# Side-chain swaps in a minibinder against a Pseudomonas DUF3077 protein

The target was a DUF3077 domain-containing protein from Pseudomonas.

Target sequence: MTTLHNCKTLGITSFARCGDGSHTLFLVNSNVPADAALEYAAMLQASVNQALLEAVEGDSVAALLWPALYLGEMAKAVIEDLAEGAKATG

Starting binder sequence: PSDEEKFAEIAKKVPGMSPEEKEKAAVQLISFLPESEFKKELQRHLKERTEAFDKLGGQLQDERSMMLDGLALAATVAYKEYVKKEKAKANQ

Modelled complex:
Amino acid sequence: MTTLHNCKTLGITSFARCGDGSHTLFLVNSNVPADAALEYAAMLQASVNQALLEAVEGDSVAALLWPALYLGEMAKAVIEDLAEGAKATG
Amino acid sequence: PSDEEKFAEIAKKVPGMSPEEKEKAAVQLISFLPESEFKKELQRHLKERTEAFDKLGGQLQDERSMMLDGLALAATVAYKEYVKKEKAKANQ
Repeated sequence: MTTLHNCKTLGITSFARCGDGSHTLFLVNSNVPADAALEYAAMLQASVNQALLEAVEGDSVAALLWPALYLGEMAKAVIEDLAEGAKATG
Repeated sequence: PSDEEKFAEIAKKVPGMSPEEKEKAAVQLISFLPESEFKKELQRHLKERTEAFDKLGGQLQDERSMMLDGLALAATVAYKEYVKKEKAKANQ
């Protein structure tokens, strides 16, 4: 079983869909240690969640919705790229 | 019970759920949203996250849980905005 803590990002996962979804703008950078990438992704997702929670508990902030999706997509792309890298290092 | 009450009942339970339960709850919460590009993106994010974590053999369950919390919260903000707009129309 491959442990993620010994892996690095593979650098093949693109994100930030644009137009009708046929293009993406960004690519996960290769060779980032998994611990560093996961720490960033977790911190990003936690920050998004806190902002959304405050919007739920207070007056709703519709302007947060798309930023939350875009930032969440970054966190997801890290996970996806590490999953591909873990398969490659079997 | 009204749709608003049904939504709230599911949403308040999410923090205590397992990751599998959170995924099912997210599907339900998103289904209350009107058709929109935002709803489509939430559905895509949920599907892609599920697929990514499935490849990890049960690893990173805390991260999965946090990401599912995020999707549920985003659906909640979107639903509150939708209801707010519908109530404003009713008052015109």

All structures and binding effects described here, however plausible, were computed rather than measured.

## 1. p.Glu81Asp

Binder Glu81, in helix 4, hydrogen-bonded to target Ser60 and touched Ala62. The variant ranked about level with the starting design, which remained the current lead. The shorter aspartate reached only Ala62, suggesting that the bond to Ser60 contributed little.

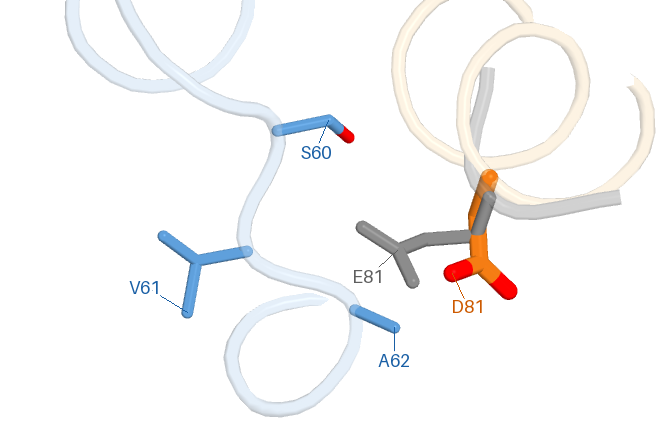
Binder p.Glu81Asp beside target Ser60, Val61 and Ala62, with the old side chain in gray, the new one in orange and target residues in blue. Dashes in these pictures mark polar contacts in a single prediction; the text goes by what most predictions agree on, which may be fewer bonds.

## 2. p.Glu41Leu/p.Glu81Asn

Binder Glu41, in helix 3, lay against target Trp66 and Leu69, while Glu81 met Ser60 and Ala62. By the model, this variant was less likely to bind, and it was dropped. Leu41 kept the same partners, Asn81 retained only Ala62, and binder Ala78 lost target Leu65. Neither swap was tested alone, so the cause remained unclear.

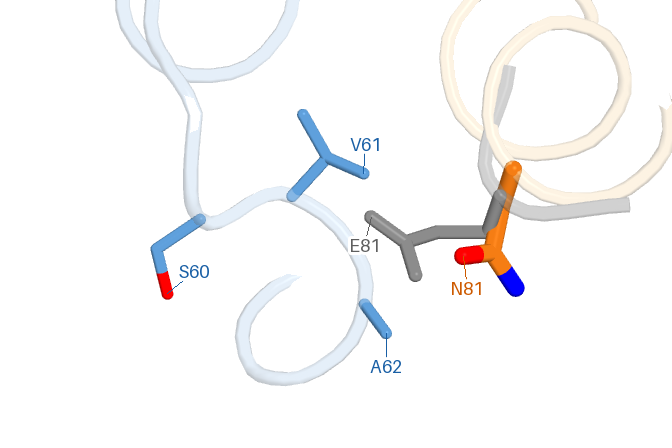
Binder p.Glu81Asn beside target Ser60, Val61 and Ala62.

## 3. p.Ala74Met

Binder Ala74, in helix 4, only grazed target Leu52 and Leu65. The variant ranked better and became the current lead. Methionine settled against both leucines and also reached target Ala68 and Leu69. Its long, flexible, nonpolar side chain probably filled a hydrophobic space that alanine had left open.

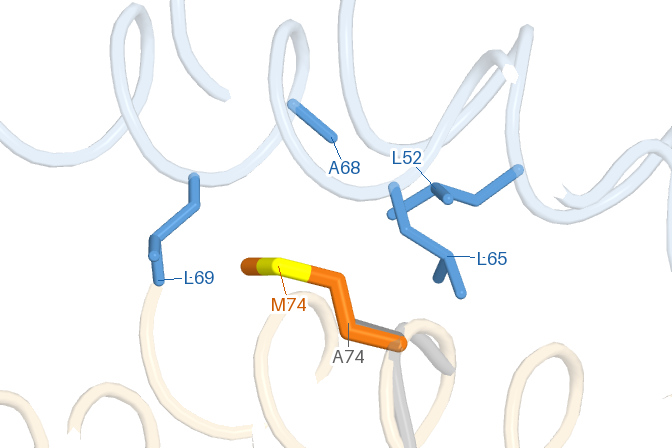
Binder p.Ala74Met with target Leu52, Leu65, Ala68 and Leu69.

## 4. p.Met67Arg

Binder Met67, in helix 4, rested against target Gln45, Ala75 and Ile79. The ranking hardly moved, and the swap was not kept. Arginine touched target Gln45 and Lys76, while binder Glu48 lost its salt bridge to Lys76 and binder Arg49 gained one to target Glu84. These changes may have offset each other.

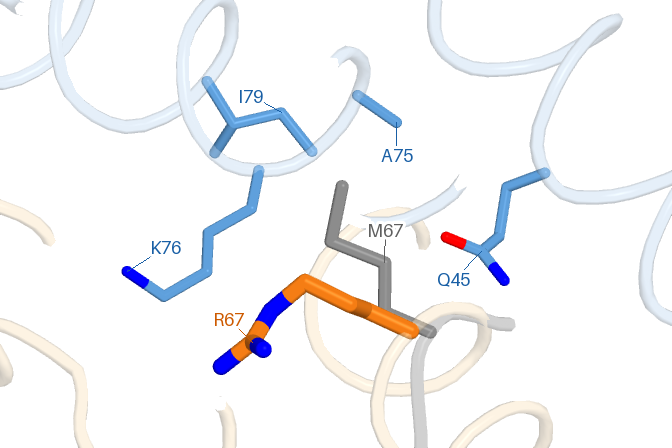
Binder p.Met67Arg with target Gln45, Ala75, Lys76 and Ile79.

## 5. p.Leu73Ala/p.Glu81Lys

Binder Leu73, in helix 4, contacted target Asn49, Leu52 and Leu53, and Glu81 met Ser60 and Ala62. The model judged the variant far less likely to bind, so the current lead stood. Ala73 reached only Leu52, and Lys81 only Ala62. Lost hydrophobic packing at position 73 was a plausible cause, but it could not be separated from the charge reversal at 81.

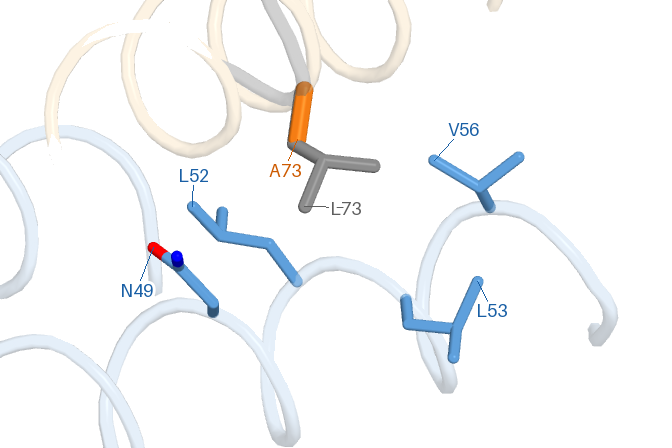
Binder p.Leu73Ala with target Asn49, Leu52, Leu53 and Val56.

## 6. p.Glu48Gln/p.Lys55Asn

In binder helix 3, Glu48 formed a salt bridge with target Lys76 but sat near the like-charged Glu80. Binder Lys55 paired with target Glu84 and touched Ala83. The variant ranked much like the current lead and was set aside. Gln48 hydrogen-bonded to Lys76, and Asn55 touched target Lys87. The salt bridges seemed dispensable, perhaps because a repulsion disappeared with them.

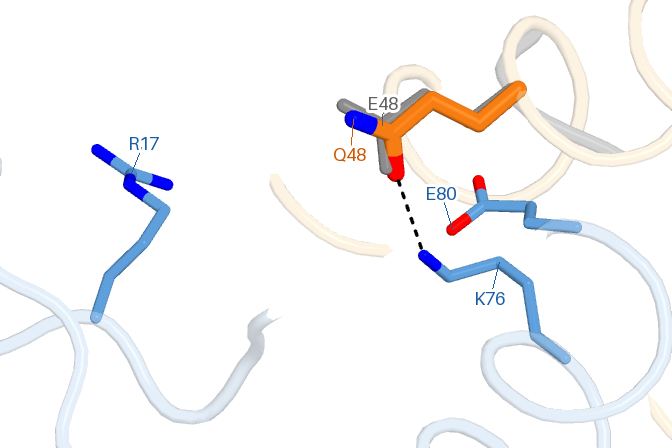
Binder p.Glu48Gln with target Arg17, Lys76 and Glu80.

## 7. p.His45Gln

Binder His45, in helix 3, lay against target Leu69, Glu73 and Lys76. The predicted likelihood of binding was essentially unchanged, and histidine was retained. Glutamine touched Leu69 and hydrogen-bonded to its backbone, possibly compensating for the ring's broader contact.

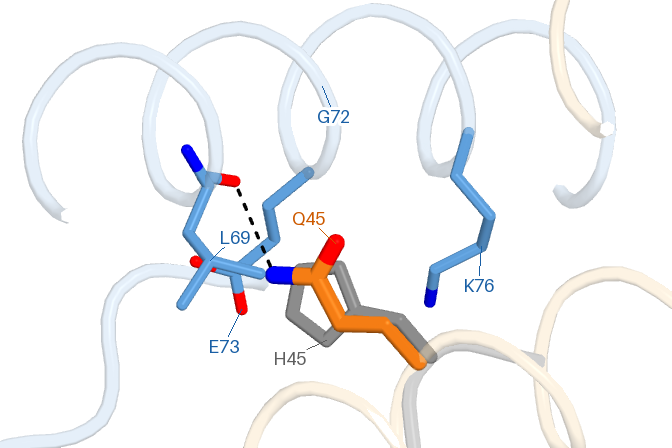
Binder p.His45Gln with target Leu69, Gly72, Glu73 and Lys76.

## 8. p.Phe38His

Binder Phe38, in helix 3, covered target Leu65, Trp66 and Leu69. This variant ranked worse and was discarded. Histidine stayed against Leu65 and Trp66 and hydrogen-bonded to the latter, but lost Leu69. A polar ring probably suited this hydrophobic patch poorly, even with the added bond.

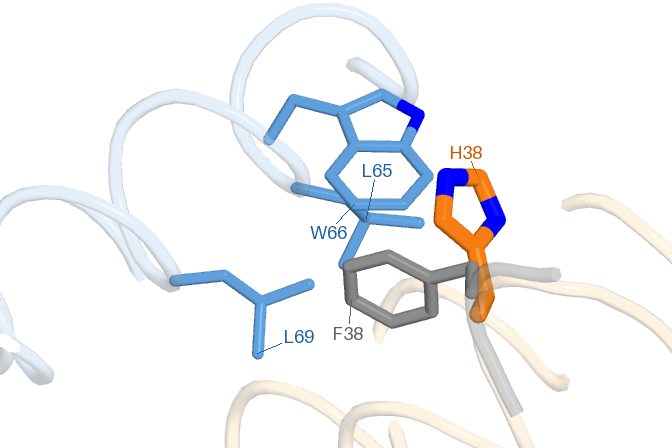
Binder p.Phe38His with target Leu65, Trp66 and Leu69.

## 9. p.Phe53Asn/p.Leu56Phe

In binder helix 3, Phe53 touched target Ile79, and Leu56 touched target Leu4 and Ala83. Binding became less likely, by the model, and neither swap was kept. Asn53 had no stable target partner, while Phe56 added Leu82 and Ala86 to the leucine's contacts. Uncovering Ile79 may have outweighed that gain, although the bulkier Phe56 could also have been responsible.

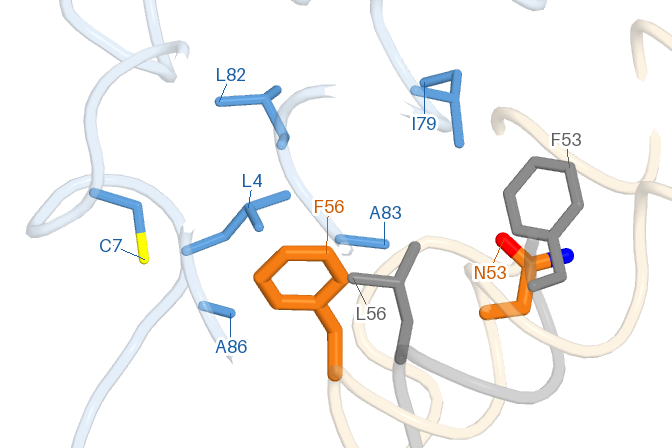
Binder p.Phe53Asn/p.Leu56Phe with target Leu4, Cys7, Ile79, Leu82, Ala83 and Ala86.

## 10. p.Glu81Ile

Binder Glu81 still touched target Ala62 and hydrogen-bonded to Ser60. The variant ranked neither better nor worse and was not adopted. Isoleucine contacted both residues without the hydrogen bond, again suggesting little need for it.

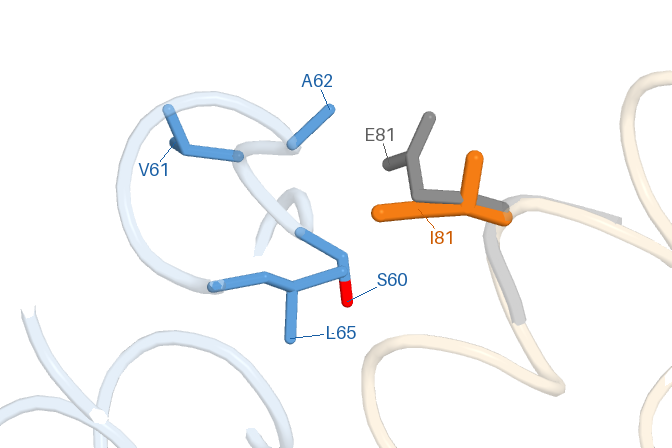
Binder p.Glu81Ile with target Ser60, Val61, Ala62 and Leu65.

## 11. p.Arg49Asp

Binder Arg49, in helix 3, hydrogen-bonded to the backbone of target Gly72 and lay against Lys76. The model rated the variant more likely to bind, making it the current lead. Aspartate touched Lys76 without forming a salt bridge, and binder His45 shifted from target Glu73 to Gly72. Removing a long, positive side chain from beside Lys76 may have mattered more than adding a negative one.

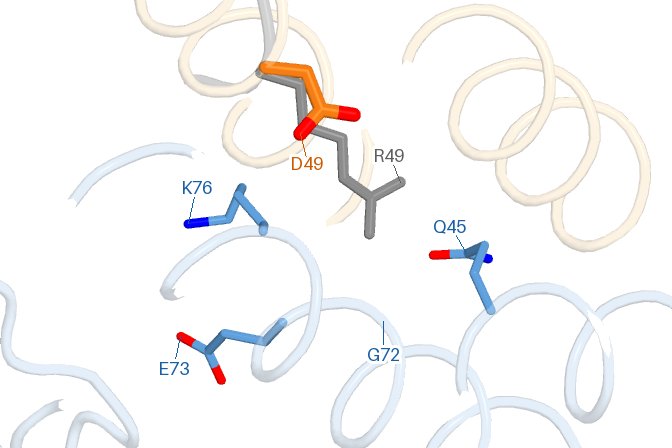
Binder p.Arg49Asp with target Gln45, Gly72, Glu73 and Lys76.

## 12. p.Met67Arg/p.Val77Gly

In binder helix 4, Met67 contacted target Gln45, Ala75 and Lys76. Binder Val77 touched target Leu65 and made a backbone hydrogen bond to Ser60. The variant ranked better, and both swaps entered the current lead. Arg67 hydrogen-bonded to target Gln45 and the Gly72 backbone and lay along Lys76 and Ile79, whereas Gly77 merely brushed Val56, Val61 and Leu65. Arginine may have benefited from the departure of binder Arg49, or glycine may have eased the fit of the helix; these could not be told apart.

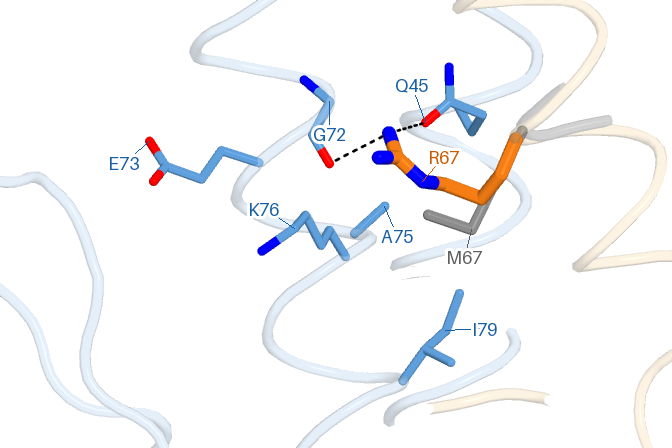
Binder p.Met67Arg with target Gln45, Gly72, Glu73, Ala75, Lys76 and Ile79.

## 13. p.Met66Gln

Binder Met66, in helix 4, touched target Ala42, Gln45 and Ala46, with a backbone hydrogen bond to Asn49. No real change in ranking followed, and methionine stayed. Glutamine preserved only the backbone bond, implying that the side-chain packing here added little.

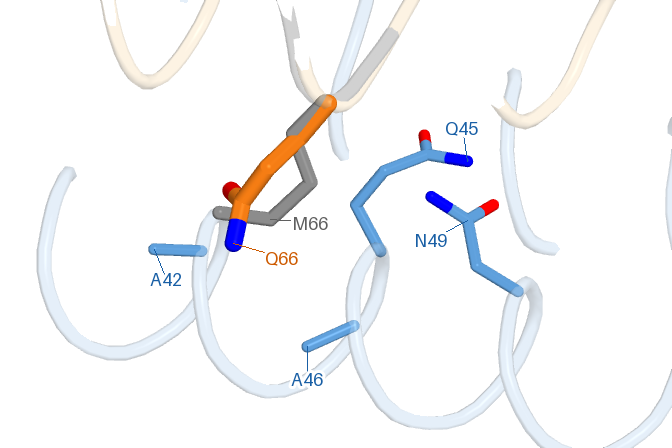
Binder p.Met66Gln with target Ala42, Gln45, Ala46 and Asn49.

## 14. p.Asp49Ser/p.Arg67Met

Binder Asp49 was by now only just in reach of target Lys76. Binder Arg67 hydrogen-bonded to target Gln45 and Gly72 and touched Lys76 and Ile79. By the model, the variant was about as likely to bind as the current lead, which was retained. Ser49 touched Lys76, and Met67 met Ala75 and Lys76. Arginine's hydrogen bonds thus appeared unnecessary, pointing indirectly to Gly77 as a source of the earlier gain.

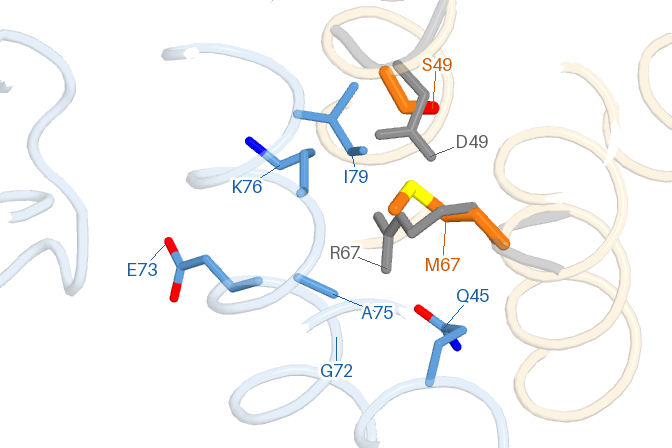
Binder p.Asp49Ser/p.Arg67Met with target Gln45, Gly72, Glu73, Ala75, Lys76 and Ile79.

## 15. p.Lys80Asn

Binder Lys80, in helix 4, hydrogen-bonded to the backbone of target Val56. The ranking held steady, and the swap was not carried forward. The shorter asparagine scarcely reached Val56, so that bond was probably a minor contributor.

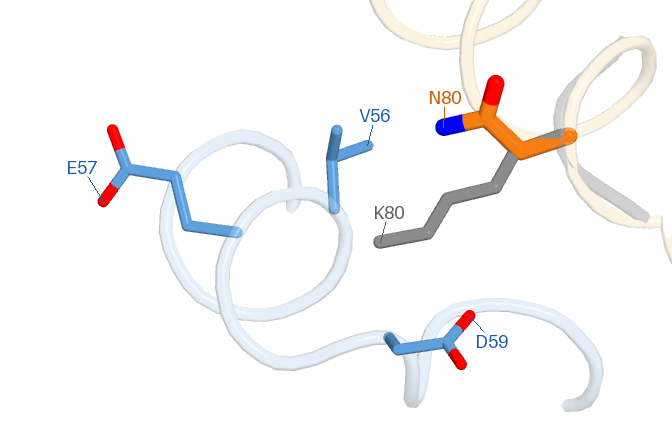
Binder p.Lys80Asn with target Val56, Glu57 and Asp59.

## 16. p.Asp49Ser

Binder Asp49 made only glancing contact with target Lys76. The variant tied roughly with the current lead and did not replace it. Serine was equally distant from Lys76, supporting the inference that this position benefited from losing arginine and did not need an acid.

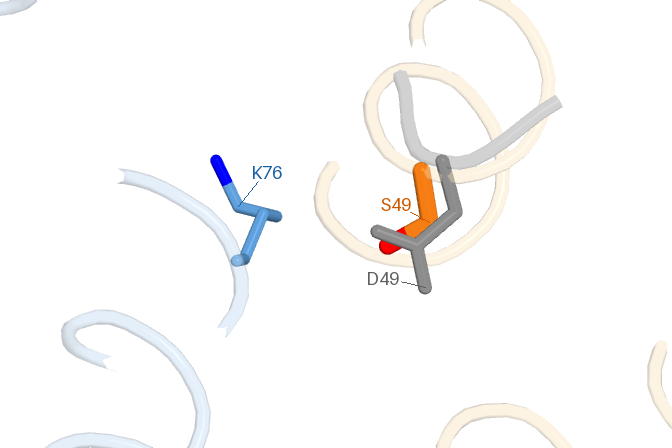
Binder p.Asp49Ser beside target Lys76.

## 17. p.Leu73Ile

Binder Leu73 sat against target Asn49, Leu52 and Leu53. The model found binding about equally likely, and leucine remained. Isoleucine kept the same partners, consistent with a site that needed hydrophobic bulk but tolerated different branching.

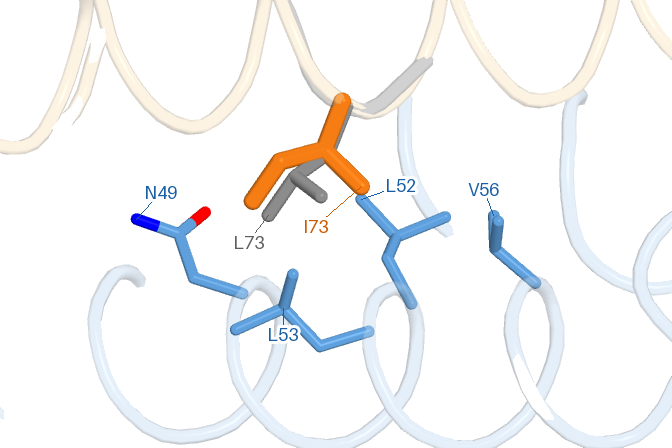
Binder p.Leu73Ile with target Asn49, Leu52, Leu53 and Val56.

## 18. p.Glu81Trp

Binder Glu81 now touched target Ala62 and lay near the like-charged Asp59. This variant ranked about the same and was passed over. Tryptophan removed the repulsion but contacted only Ala62, so its large ring apparently found little to cover.

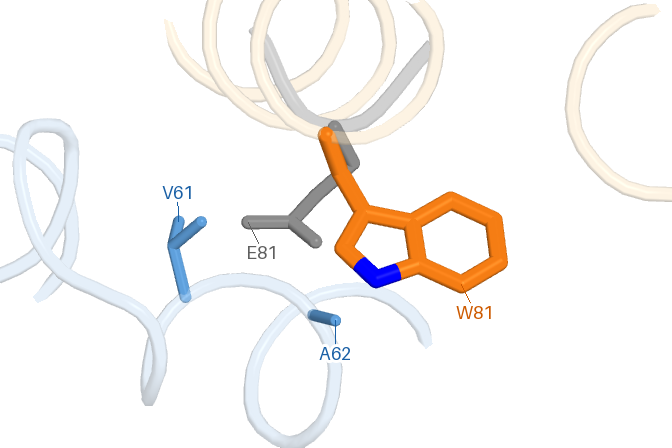
Binder p.Glu81Trp with target Val61 and Ala62.

## 19. p.Phe38Leu/p.Glu81Asp

Binder Phe38 covered target Leu65, Trp66 and Leu69, while Glu81 touched Ala62 near Asp59. The ranking was little changed, leaving the current lead in place. Binder Leu38 kept Leu65 and Trp66, and Asp81 kept Ala62. Leucine lost Leu69 just as histidine had, which suggested that polarity explained histidine's poorer result better than the missing contact did.

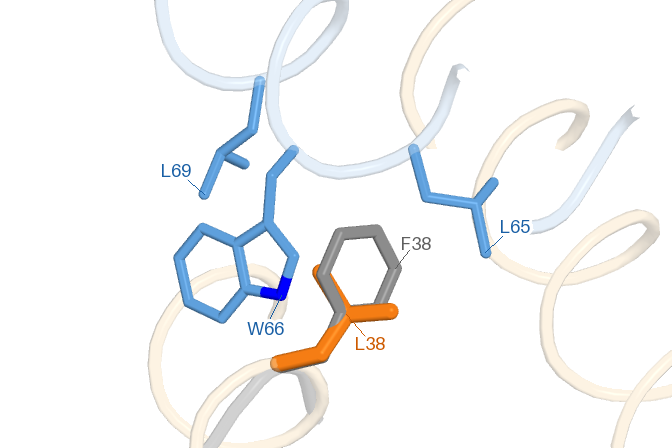
Binder p.Phe38Leu with target Leu65, Trp66 and Leu69.

## Final design and target preferences

The best design was variant 12, carrying p.Arg49Asp/p.Met67Arg/p.Ala74Met/p.Val77Gly. It ranked far better than the starting binder, and its interface was predicted with confidence.

Final binder sequence: PSDEEKFAEIAKKVPGMSPEEKEKAAVQLISFLPESEFKKELQRHLKEDTEAFDKLGGQLQDERSMRLDGLALMATGAYKEYVKKEKAKANQ

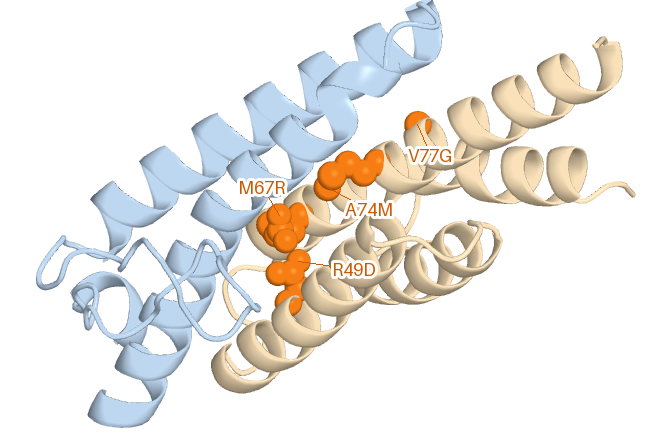
The whole final complex, with the target in pale blue, the binder in pale orange and side chains that differ from the start as orange spheres.

The predictions favored nonpolar side chains from binder helices 3 and 4 over the target's Leu52, Leu53, Leu65, Trp66 and Leu69. Methionine suited binder position 74, leucine or isoleucine position 73, and phenylalanine or leucine position 38. Binder Phe53 and Leu56, against target Ile79, Leu4 and Ala83, appeared worth preserving, though they were changed only together.

Near target Lys76, the model preferred a short residue, aspartate or serine, at binder position 49. Gly77 was part of a favorable pair but was never tested alone. Binder positions 45, 48, 55, 66, 67 and 80 tolerated the alternatives tried, and position 81 accepted aspartate, isoleucine or tryptophan, so individual hydrogen bonds and salt bridges seemed secondary.

The predictions argued against arginine at binder position 49 and a polar ring at 38. On the less direct evidence of paired swaps, they also disfavored leucine at 41 combined with asparagine at 81, and stripping hydrophobic bulk from position 53 or 73.